# Mutating an antibody Fv against a DUF4258 protein

The surface covered by this binder combines helices, strands and loops, with charged, polar and hydrophobic side chains lying close together. It belongs to a DUF4258 domain-containing protein from Candidatus Roizmanbacteria, and the sequence used may be just one domain. Every structure and binding outcome here comes from computation, not experiment.

Target sequence: MRVVYSPHLKDRIKIRNFNENDPRVIFYRADKKYFDTLQNSNISIKNLIYNGAKQQLMKAFIYDKISNSVIIKTIHVESNQEIINRLKIGRYIKR

Starting antibody Fv: VH: QVQLVQSGAEVKKPGSSVKVSCKASGGSSWFRKGMISWVRQAPGQGLEWMGGIIPVLNIPNYAQKFQGRVTITADESTSTAYMELSSLRSEDTAVYYCARPGKKDSDGVWGQGTTVTVSS VL: DIQMTQSPSSVSTSVGDRVTITCRASQDISYDLAWYQQKPGKAPKLLIYDAYFLVSGVPSRFSGSGSGTDFTLTISTLQPEDFATYYCQQLKNIPPTFGGGTKVDIK

The predicted pose of the binder on its target:
């Protein structure tokens, strides 16, 4: 199964100066895993060094059955409060 | 293919309640893990999100406009979601849809719609 | 709540024309936008998810673009079956609100 970066993810990595490999690291070695019941996508979260500090980085991915691949859609810093709120309302469920 | 099949049309008097069902075919795992939304459309008007439920958690979320009048429930054993709207008014005359928000081929599924007419 | 402003509200056009429909979000929704087509008496049909991915079976004359707050649905060469009303929906936050719709009519 191939892991593919979306065009949006490629742009975000460049614009926000993320490490190019971080989305793959988060995919394979996540600290936390959720399913997003609103967007129907998989969420992986890992604490990594970003901008000189340890930060909680999130990525979203889907399985694309046409290409038989995993598409990593985006990466961003995820606050604990956002996770807590999304769990509370049932938007995120633990995987 | 997963389908969402809704209950039939209803004619109601002002002040009464209506309960619309939405049964998922072909996929209990699909039904339980994602949000089932309720969306209405008054004649000649746009789409309005009313609320949704995540069946595996039995956690509903409601649009503020409908808070207090709408109750959304789900039954995993029958793969059926329900929307009940109380204290009906003539402006509640609309087609009511259940739907899974769209993200890929197995998503973006809409029920056929249930027409609710509120008249005296 | 995130407000979705869709424009134009209607357009009169001819087969073969290029049609452009826009949605603007009241706050950043990244790429979390879906486009739907609805014909009279029918349920909406998903065309595009994540702002630019075409659903399987949707003709390639449909395309989506944009990110953040400004999004566009384009029909490159309008066909007779494309006369319909089009809606955007943000999926960034609950409530996942819709745009007001754009009716594409024959001129």
């Amino acid at each position: 199964m191939r892991v593919v970066y979306s065009p949006h993810l490629k742009d975000r990595i460049k614009i926000r100066n993320f490490n190019e490999n971080d989305p793959r690291v988060i995919f394979y070695r996540a600290d936390k895993k959720y399913f997003d019941t609103l967007q129907n996508s998989n969420i992986s979260i890992k604490n990594l060094i970003y901008n000189g500090a340890k930060q909680q980085l999130m990525k979203a991915f889907i399985y694309d059955k046409i290409s038989n691949s995993v598409i990593i859609k985006t990466i961003h810093v995820e606050s604990n409060q956002e996770i807590i709120n999304r769990l509370k309302i049932g938007r995120y469920i633990k995987r | 293919q997963v389908q969402l099949v809704q209950s039939g049309a209803e004619v109601k008097k002002p002040g009464s309640s209506v309960k619309v069902s939405c049964k998922a075919s072909g996929g209990s795992s699909w039904f339980r893990k994602g949000m089932i939304s309720w969306v209405r459309q008054a004649p000649g008007q746009g789409l309005e999100w009313m609320g949704g439920i995540i069946p595996v958690l039995n956690i509903p979320n409601y649009a503020q406009k409908f808070q207090g009048r709408v109750t959304i429930t789900a039954d995993e054993s029958t793969s059926t979601a329900y929307m009940e709207l109380s204290s009906l008014r003539s402006e509640d005359t609309a087609v009511y849809y259940c739907a899974r928000p769209g993200k890929k081929d197995s998503d973006g599924v809409w029920g056929q719609g249930t027409t609710v007419t509120v008249s005296s | 709540d995130i407000q979705m402003t869709q424009s134009p509200s209607s357009v009169s056009t001819s087969v073969g024309d290029r049609v452009t429909i826009t949605c603007r979000a009241s706050q950043d929704i990244s790429y979390d936008l879906a486009w739907y087509q609805q014909k009279p008496g029918k349920a909406p049909k998903l065309l595009i998810y994540d702002a630019y991915f075409l659903v399987s079976g949707v003709p390639s004359r449909f395309s989506g673009s944009g990110s953040g707050t400004d999004f566009t649905l384009t029909i490159s060469t309008l066909q007779p079956e494309d006369f319909a009303t089009y809606y955007c929906q943000q999926l960034k936050n609950i409530p996942p609100t819709f745009g007001g719709g754009t009716k594409v009519d024959i001129k």

Residues are numbered sequentially along each chain, rather than by an antibody scheme. Binder residues carry HC (heavy chain) or LC (light chain), and residues without a prefix are the target's. Each round is compared with the parent sequence, the best design up to that point. The starting Fv has no reliably predicted position on the target.

## Round 1: What does LC Tyr31His do?

It scores below the parent sequence. The mutation puts a smaller, more polar ring in CDR-L1, but neither version docks convincingly, so contacts cannot explain the drop.

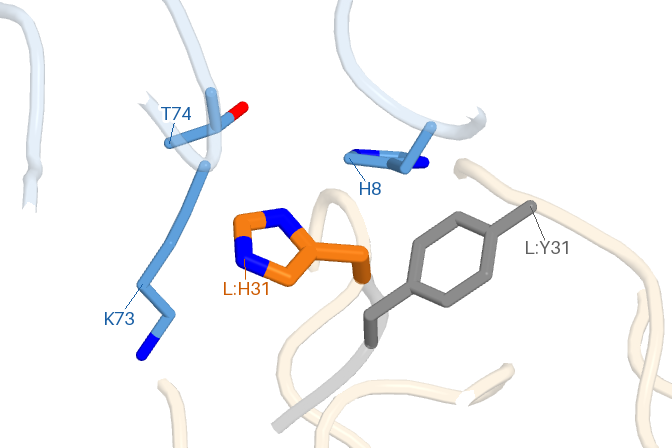
LC Tyr31His near target His8, Lys73 and Thr74, with the old side chain gray, the new one orange and target residues blue, as in all close-ups. These views use one predicted model apiece and draw its polar contacts as dashes; the text counts only contacts that most of the models share.

## Round 2: How does HC Lys104Gln fare?

The predicted effect is negative. Glutamine keeps a long polar side chain in CDR-H3 while removing a positive charge. With both placements uncertain, no particular interaction can be blamed.

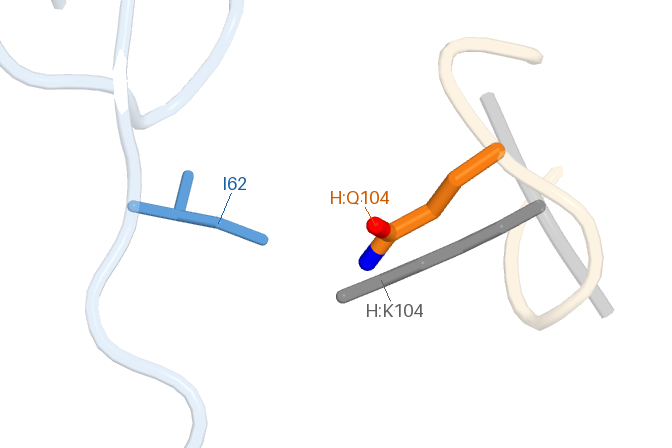
HC Lys104Gln beside target Ile62, with the old binder superimposed on the new pose.

## Round 3: What comes of HC Asp105Asn + LC Leu91Gly?

The pair ranks worse. One mutation neutralizes an acid in CDR-H3, and the other strips a hydrophobic side chain from CDR-L3. The binding mode remains unresolved, and their effects cannot be separated.

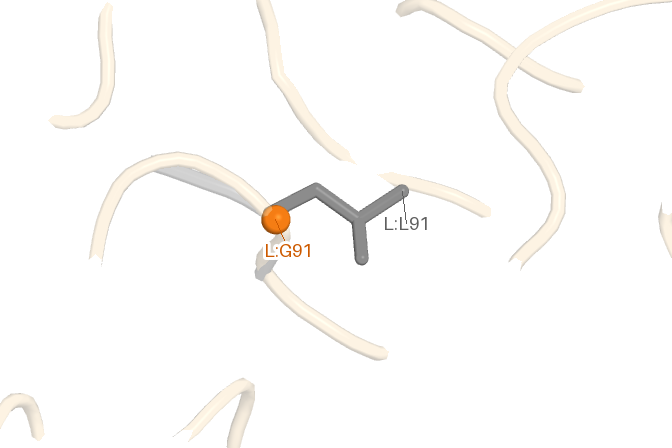
LC Leu91Gly with the old binder superimposed on the new pose, and no target residue near enough to draw.

## Round 4: What about LC Leu91Thr?

This variant also scores below the parent sequence, which is still the starting Fv. Threonine is shorter and more polar than leucine, but there is no dependable model of the complex to show why that matters.

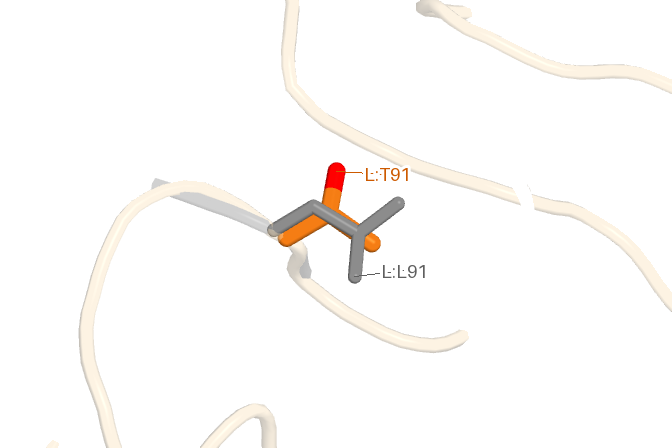
LC Leu91Thr with the old binder superimposed on the new pose, and no target residue within drawing range.

## Round 5: What happens with LC Phe53Asp?

The design ranks better, and the mutation is carried forward. Where the CDR-L2 phenylalanine had no trustworthy placement, the aspartate forms a salt bridge with Lys73 on a target strand. A complementary charge plausibly helps the Fv settle onto this surface.

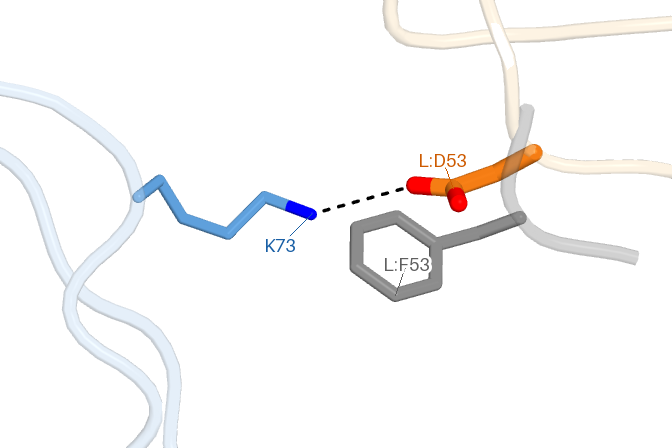
LC Phe53Asp and target Lys73.

## Round 6: How does HC Pro101Tyr compare?

It scores far above the parent sequence and is kept. Proline in CDR-H3 only grazes Leu38, in a target loop, whereas tyrosine rests against it. The broad ring probably buries more of this hydrophobic side chain, and replacing proline may also free the CDR backbone.

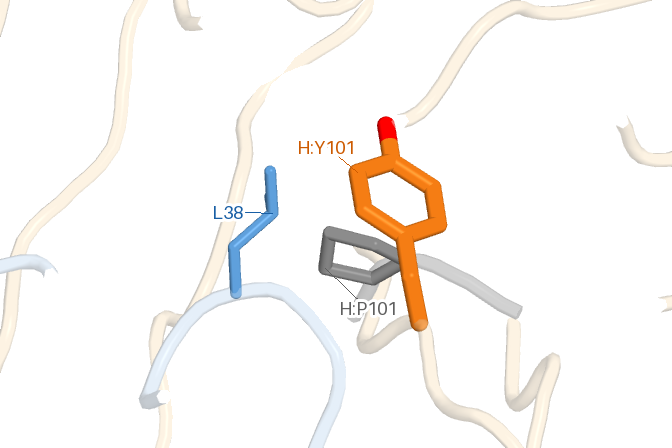
HC Pro101Tyr and target Leu38.

## Round 7: What does LC Leu91Tyr bring?

The predicted effect is strongly negative. In the parent sequence, LC Leu91 nestles against Leu38 and Gln39, and its backbone hydrogen-bonds to Gln39. With tyrosine, the Fv can no longer be placed reliably. A larger, stiffer side chain may fit this spot poorly.

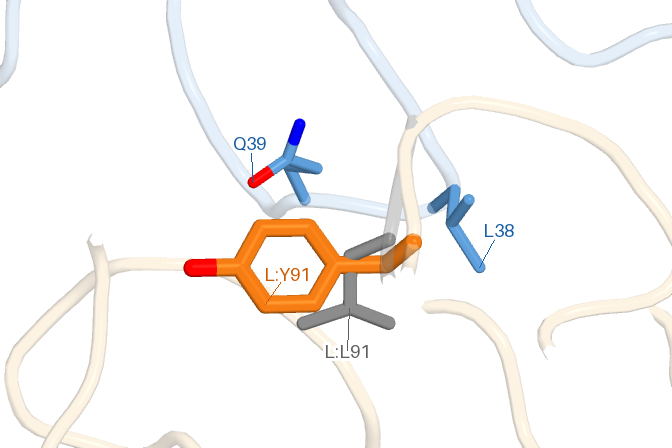
LC Leu91Tyr near target Leu38 and Gln39, with the variant superimposed on the earlier design's pose.

## Round 8: Where does LC Leu91Trp + LC Asn93Gln land?

It lands far below the parent sequence. These CDR-L3 mutations replace the leucine lying against Leu38 and Gln39, along with an asparagine that merely brushes Leu38, Arg86 and Arg91. The docking again becomes uncertain. Tryptophan's bulk is a reasonable suspect after round 7, though the glutamine may contribute.

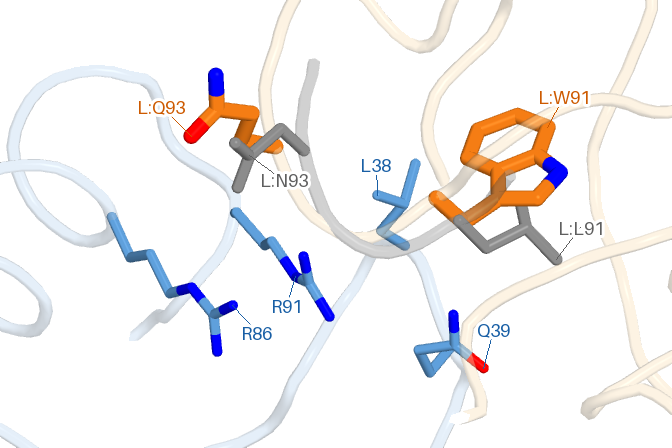
LC Leu91Trp + LC Asn93Gln with target Leu38, Gln39, Arg86 and Arg91.

## Round 9: What follows from HC Ile59Lys + LC Ser30Arg?

The predicted effect is positive, and both mutations join the parent sequence. In CDR-H2, lysine lies against Ile89 as isoleucine did, presumably using its hydrocarbon stem. In CDR-L1, serine only skims Arg12 and His76, while arginine leans on His76 and reaches Glu82 for a salt bridge, although it sits near the like-charged Arg86.

Elsewhere, LC Tyr31 gains contact with Arg12, and LC Tyr49 gains a hydrogen bond to Lys73. LC Asp50 loses its salt bridge to Lys73, and LC Lys92 no longer has its charge close to Arg86. The arginine offers the more visible explanation, but neither mutation is tested alone.

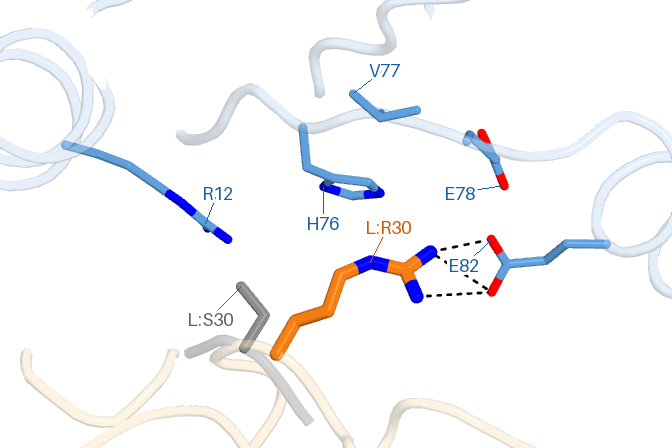
LC Ser30Arg with target Arg12, His76, Val77, Glu78 and Glu82.

## Round 10: How does LC Tyr31Asn + LC Leu91Tyr perform?

This combination ranks far worse. LC Tyr31 covers His8 and Arg12, while asparagine touches and hydrogen-bonds to His8 but gives up Arg12. LC Tyr91 still meets Leu38 and Gln39 and keeps the backbone hydrogen bond to Arg91, yet loses the one to Gln39.

HC Lys103 also parts from Ser41, and a new salt bridge between LC Arg30 and Glu78 does not rescue the design. Round 7 casts suspicion on the new tyrosine, but either mutation could be costly here.

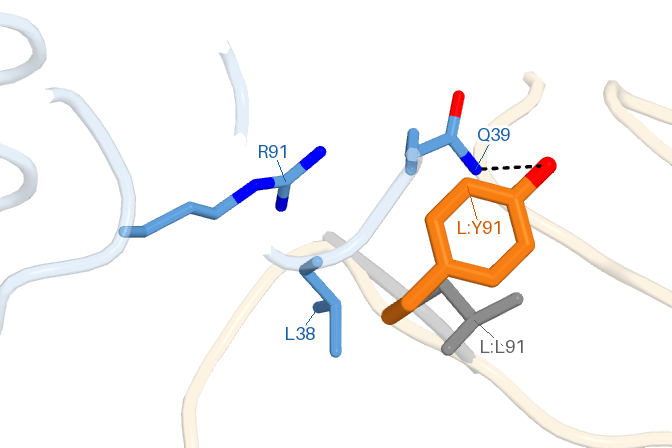
LC Leu91Tyr with target Leu38, Gln39 and Arg91.

## Round 11: What is the effect of HC Lys103Glu?

The charge reversal scores below the parent sequence. This CDR-H3 lysine lies along Gln39, Ser41 and Ala60, and it hydrogen-bonds to Gln39 both backbone to backbone and through a further link. Glutamate abandons these contacts to lie against Lys73 and form a salt bridge with it.

HC Arg100 gains a hydrogen bond to Asn40, and LC Tyr49 and LC Asp53 press against Lys73 and His8, respectively. The hold on Gln39 appears to be worth more than these gains.

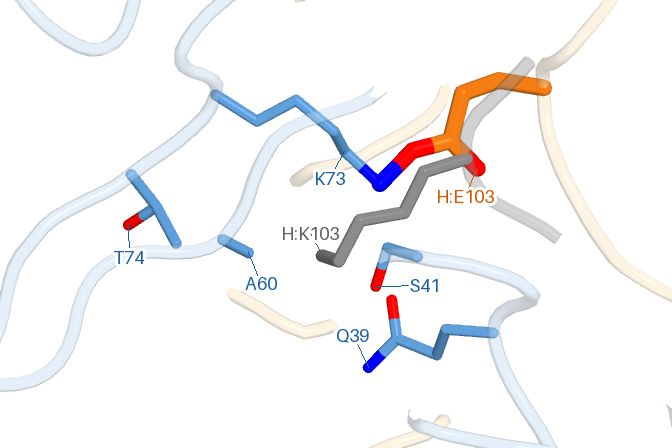
HC Lys103Glu with target Gln39, Ser41, Ala60, Lys73 and Thr74.

## Round 12: What results from HC Asn61Ser + LC Asp32Arg?

The predicted effect is sharply negative. HC Asn61 in CDR-H2 hydrogen-bonds to the backbone of Ile89, and LC Asp32 in CDR-L1 to Gln39. Once both are replaced, no credible pose emerges. Serine may be too short, or arginine too bulky and positive for an already basic surface, but the round cannot distinguish these possibilities.

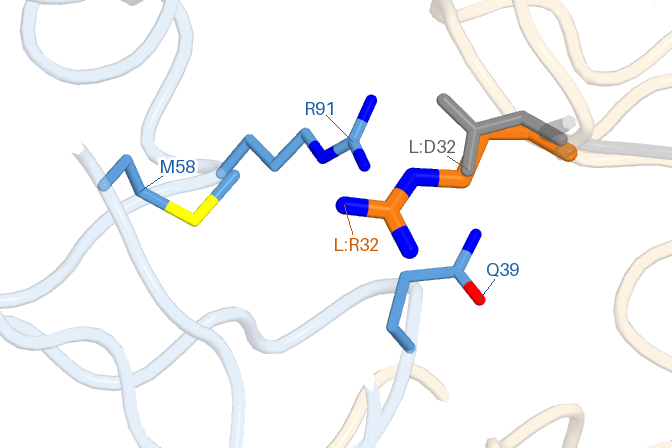
LC Asp32Arg with target Gln39, Met58 and Arg91.

## Round 13: How does LC Arg30Lys + LC Tyr31Lys turn out?

It ranks far worse, and the model loses a well-defined binding mode. The parent sequence has arginine at His76 and Glu82, and tyrosine against His8 and Arg12. Lysine keeps the first residue's charge without its flat guanidinium group, and swaps the second's ring for a positive charge that could repel Arg12. Either change might be responsible.

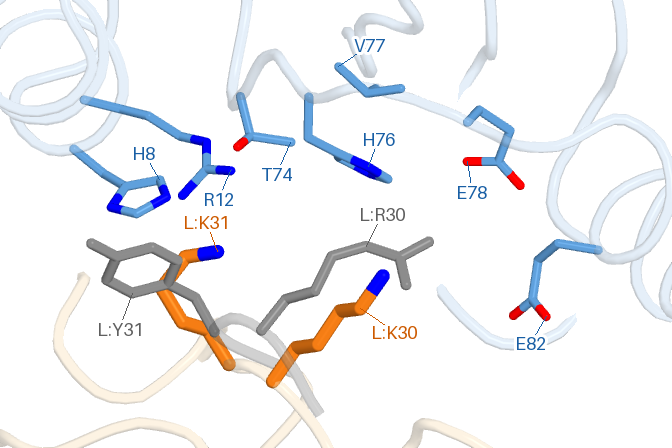
LC Arg30Lys + LC Tyr31Lys with target His8, Arg12, Thr74, His76, Val77, Glu78 and Glu82.

## Round 14: What does LC Tyr52Asp change?

It scores about level with the parent sequence and is not adopted. The CDR-L2 tyrosine rests on His8. Aspartate keeps that contact, adds side-chain and backbone hydrogen bonds to His8, and forms a salt bridge with Arg12.

The backbone of LC Asp50 also bonds to Arg12, and LC Asp53 meets His8 while LC Tyr31 leaves it. The new polar links may simply offset the lost aromatic contact and the cost of shedding water.

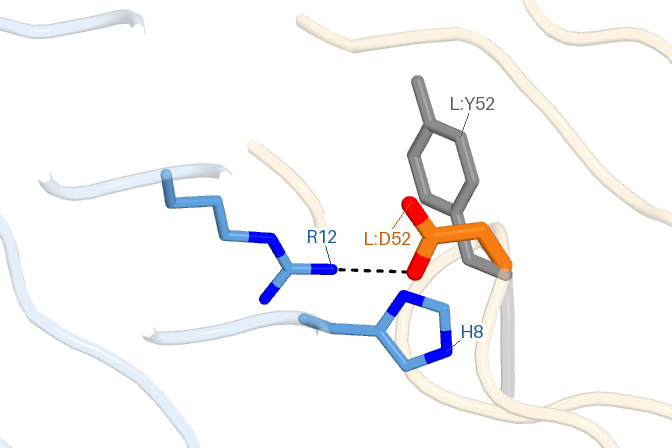
LC Tyr52Asp with target His8 and Arg12.

## Round 15: And HC Lys103Gln + LC Tyr52Asp?

The predicted effect is roughly neutral, so the parent sequence stays. Glutamine retains lysine's packing and backbone-to-backbone bond with Gln39, but loses the additional Gln39 bond and the packing on Ser41 and Ala60. It instead hydrogen-bonds to Ser41 and, through its backbone, to Lys73. LC Asp52 touches and bonds to His8, this time without the Arg12 salt bridge.

HC Lys104 gains a bond to the Asn40 backbone and LC Asp50 a salt bridge to Lys73, while LC Asp32 and LC Tyr49 lose their bonds to Gln39 and Lys73, respectively. Read alongside rounds 11 and 14, this suggests that staying on Gln39 matters more than a positive charge at HC 103.

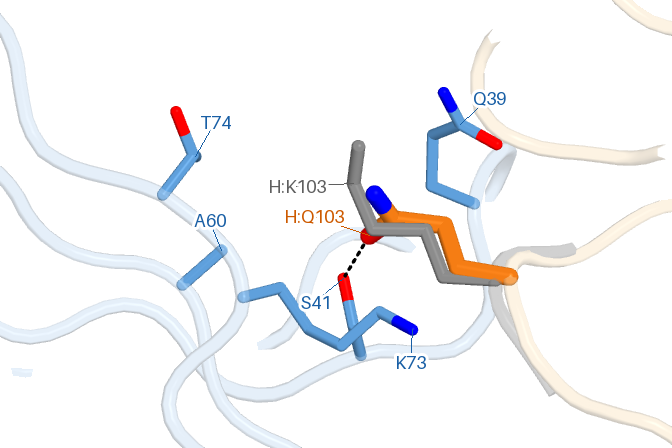
HC Lys103Gln with target Gln39, Ser41, Ala60, Lys73 and Thr74.

## Which design ranks best overall?

The round 9 design does, carrying HC Ile59Lys + HC Pro101Tyr + LC Ser30Arg + LC Phe53Asp. It scores far above the starting Fv and has a confidently predicted interface.

Final sequence: VH: QVQLVQSGAEVKKPGSSVKVSCKASGGSSWFRKGMISWVRQAPGQGLEWMGGIIPVLNKPNYAQKFQGRVTITADESTSTAYMELSSLRSEDTAVYYCARYGKKDSDGVWGQGTTVTVSS VL: DIQMTQSPSSVSTSVGDRVTITCRASQDIRYDLAWYQQKPGKAPKLLIYDAYDLVSGVPSRFSGSGSGTDFTLTISTLQPEDFATYYCQQLKNIPPTFGGGTKVDIK

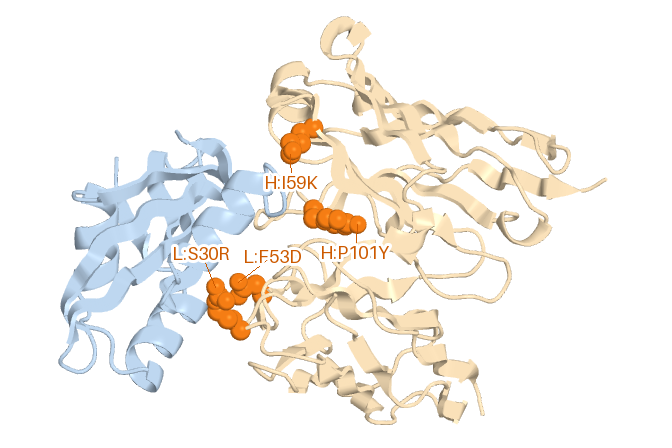
The whole final complex, with the target pale blue, the binder pale orange and side chains that differ from the start as orange spheres.

## What does this target want from a binder?

The predictions favor a close fit around Leu38 and Gln39. That means an aromatic ring at HC 101, leucine at LC 91, and a long side chain at HC 103 that preserves the backbone bond to Gln39. Lysine serves there, and glutamine appears tolerated alongside LC Asp52.

Around this center, the models favor LC Arg30 reaching His76 and Glu82, LC Tyr31 covering His8 and Arg12, and the hydrogen-bonding LC Asp32 and HC Asn61, though these preferences rest mostly on paired mutations. HC Ile54, HC Leu57, HC Lys59 and LC Ile94 supply hydrocarbon contact along the stretch from Ile89 to Ile93. Aspartate is preferred over phenylalanine at LC 53, although its early salt bridge to Lys73 is not among the final contacts. LC 52 accepts tyrosine or aspartate.

The predictions discourage bulky aromatics at LC 91, and smaller replacements there show no benefit. They also disfavor glutamate at HC 103 and lysines at both LC 30 and LC 31. An added salt bridge does not by itself improve predicted binding, particularly when contacts with Gln39 are given up.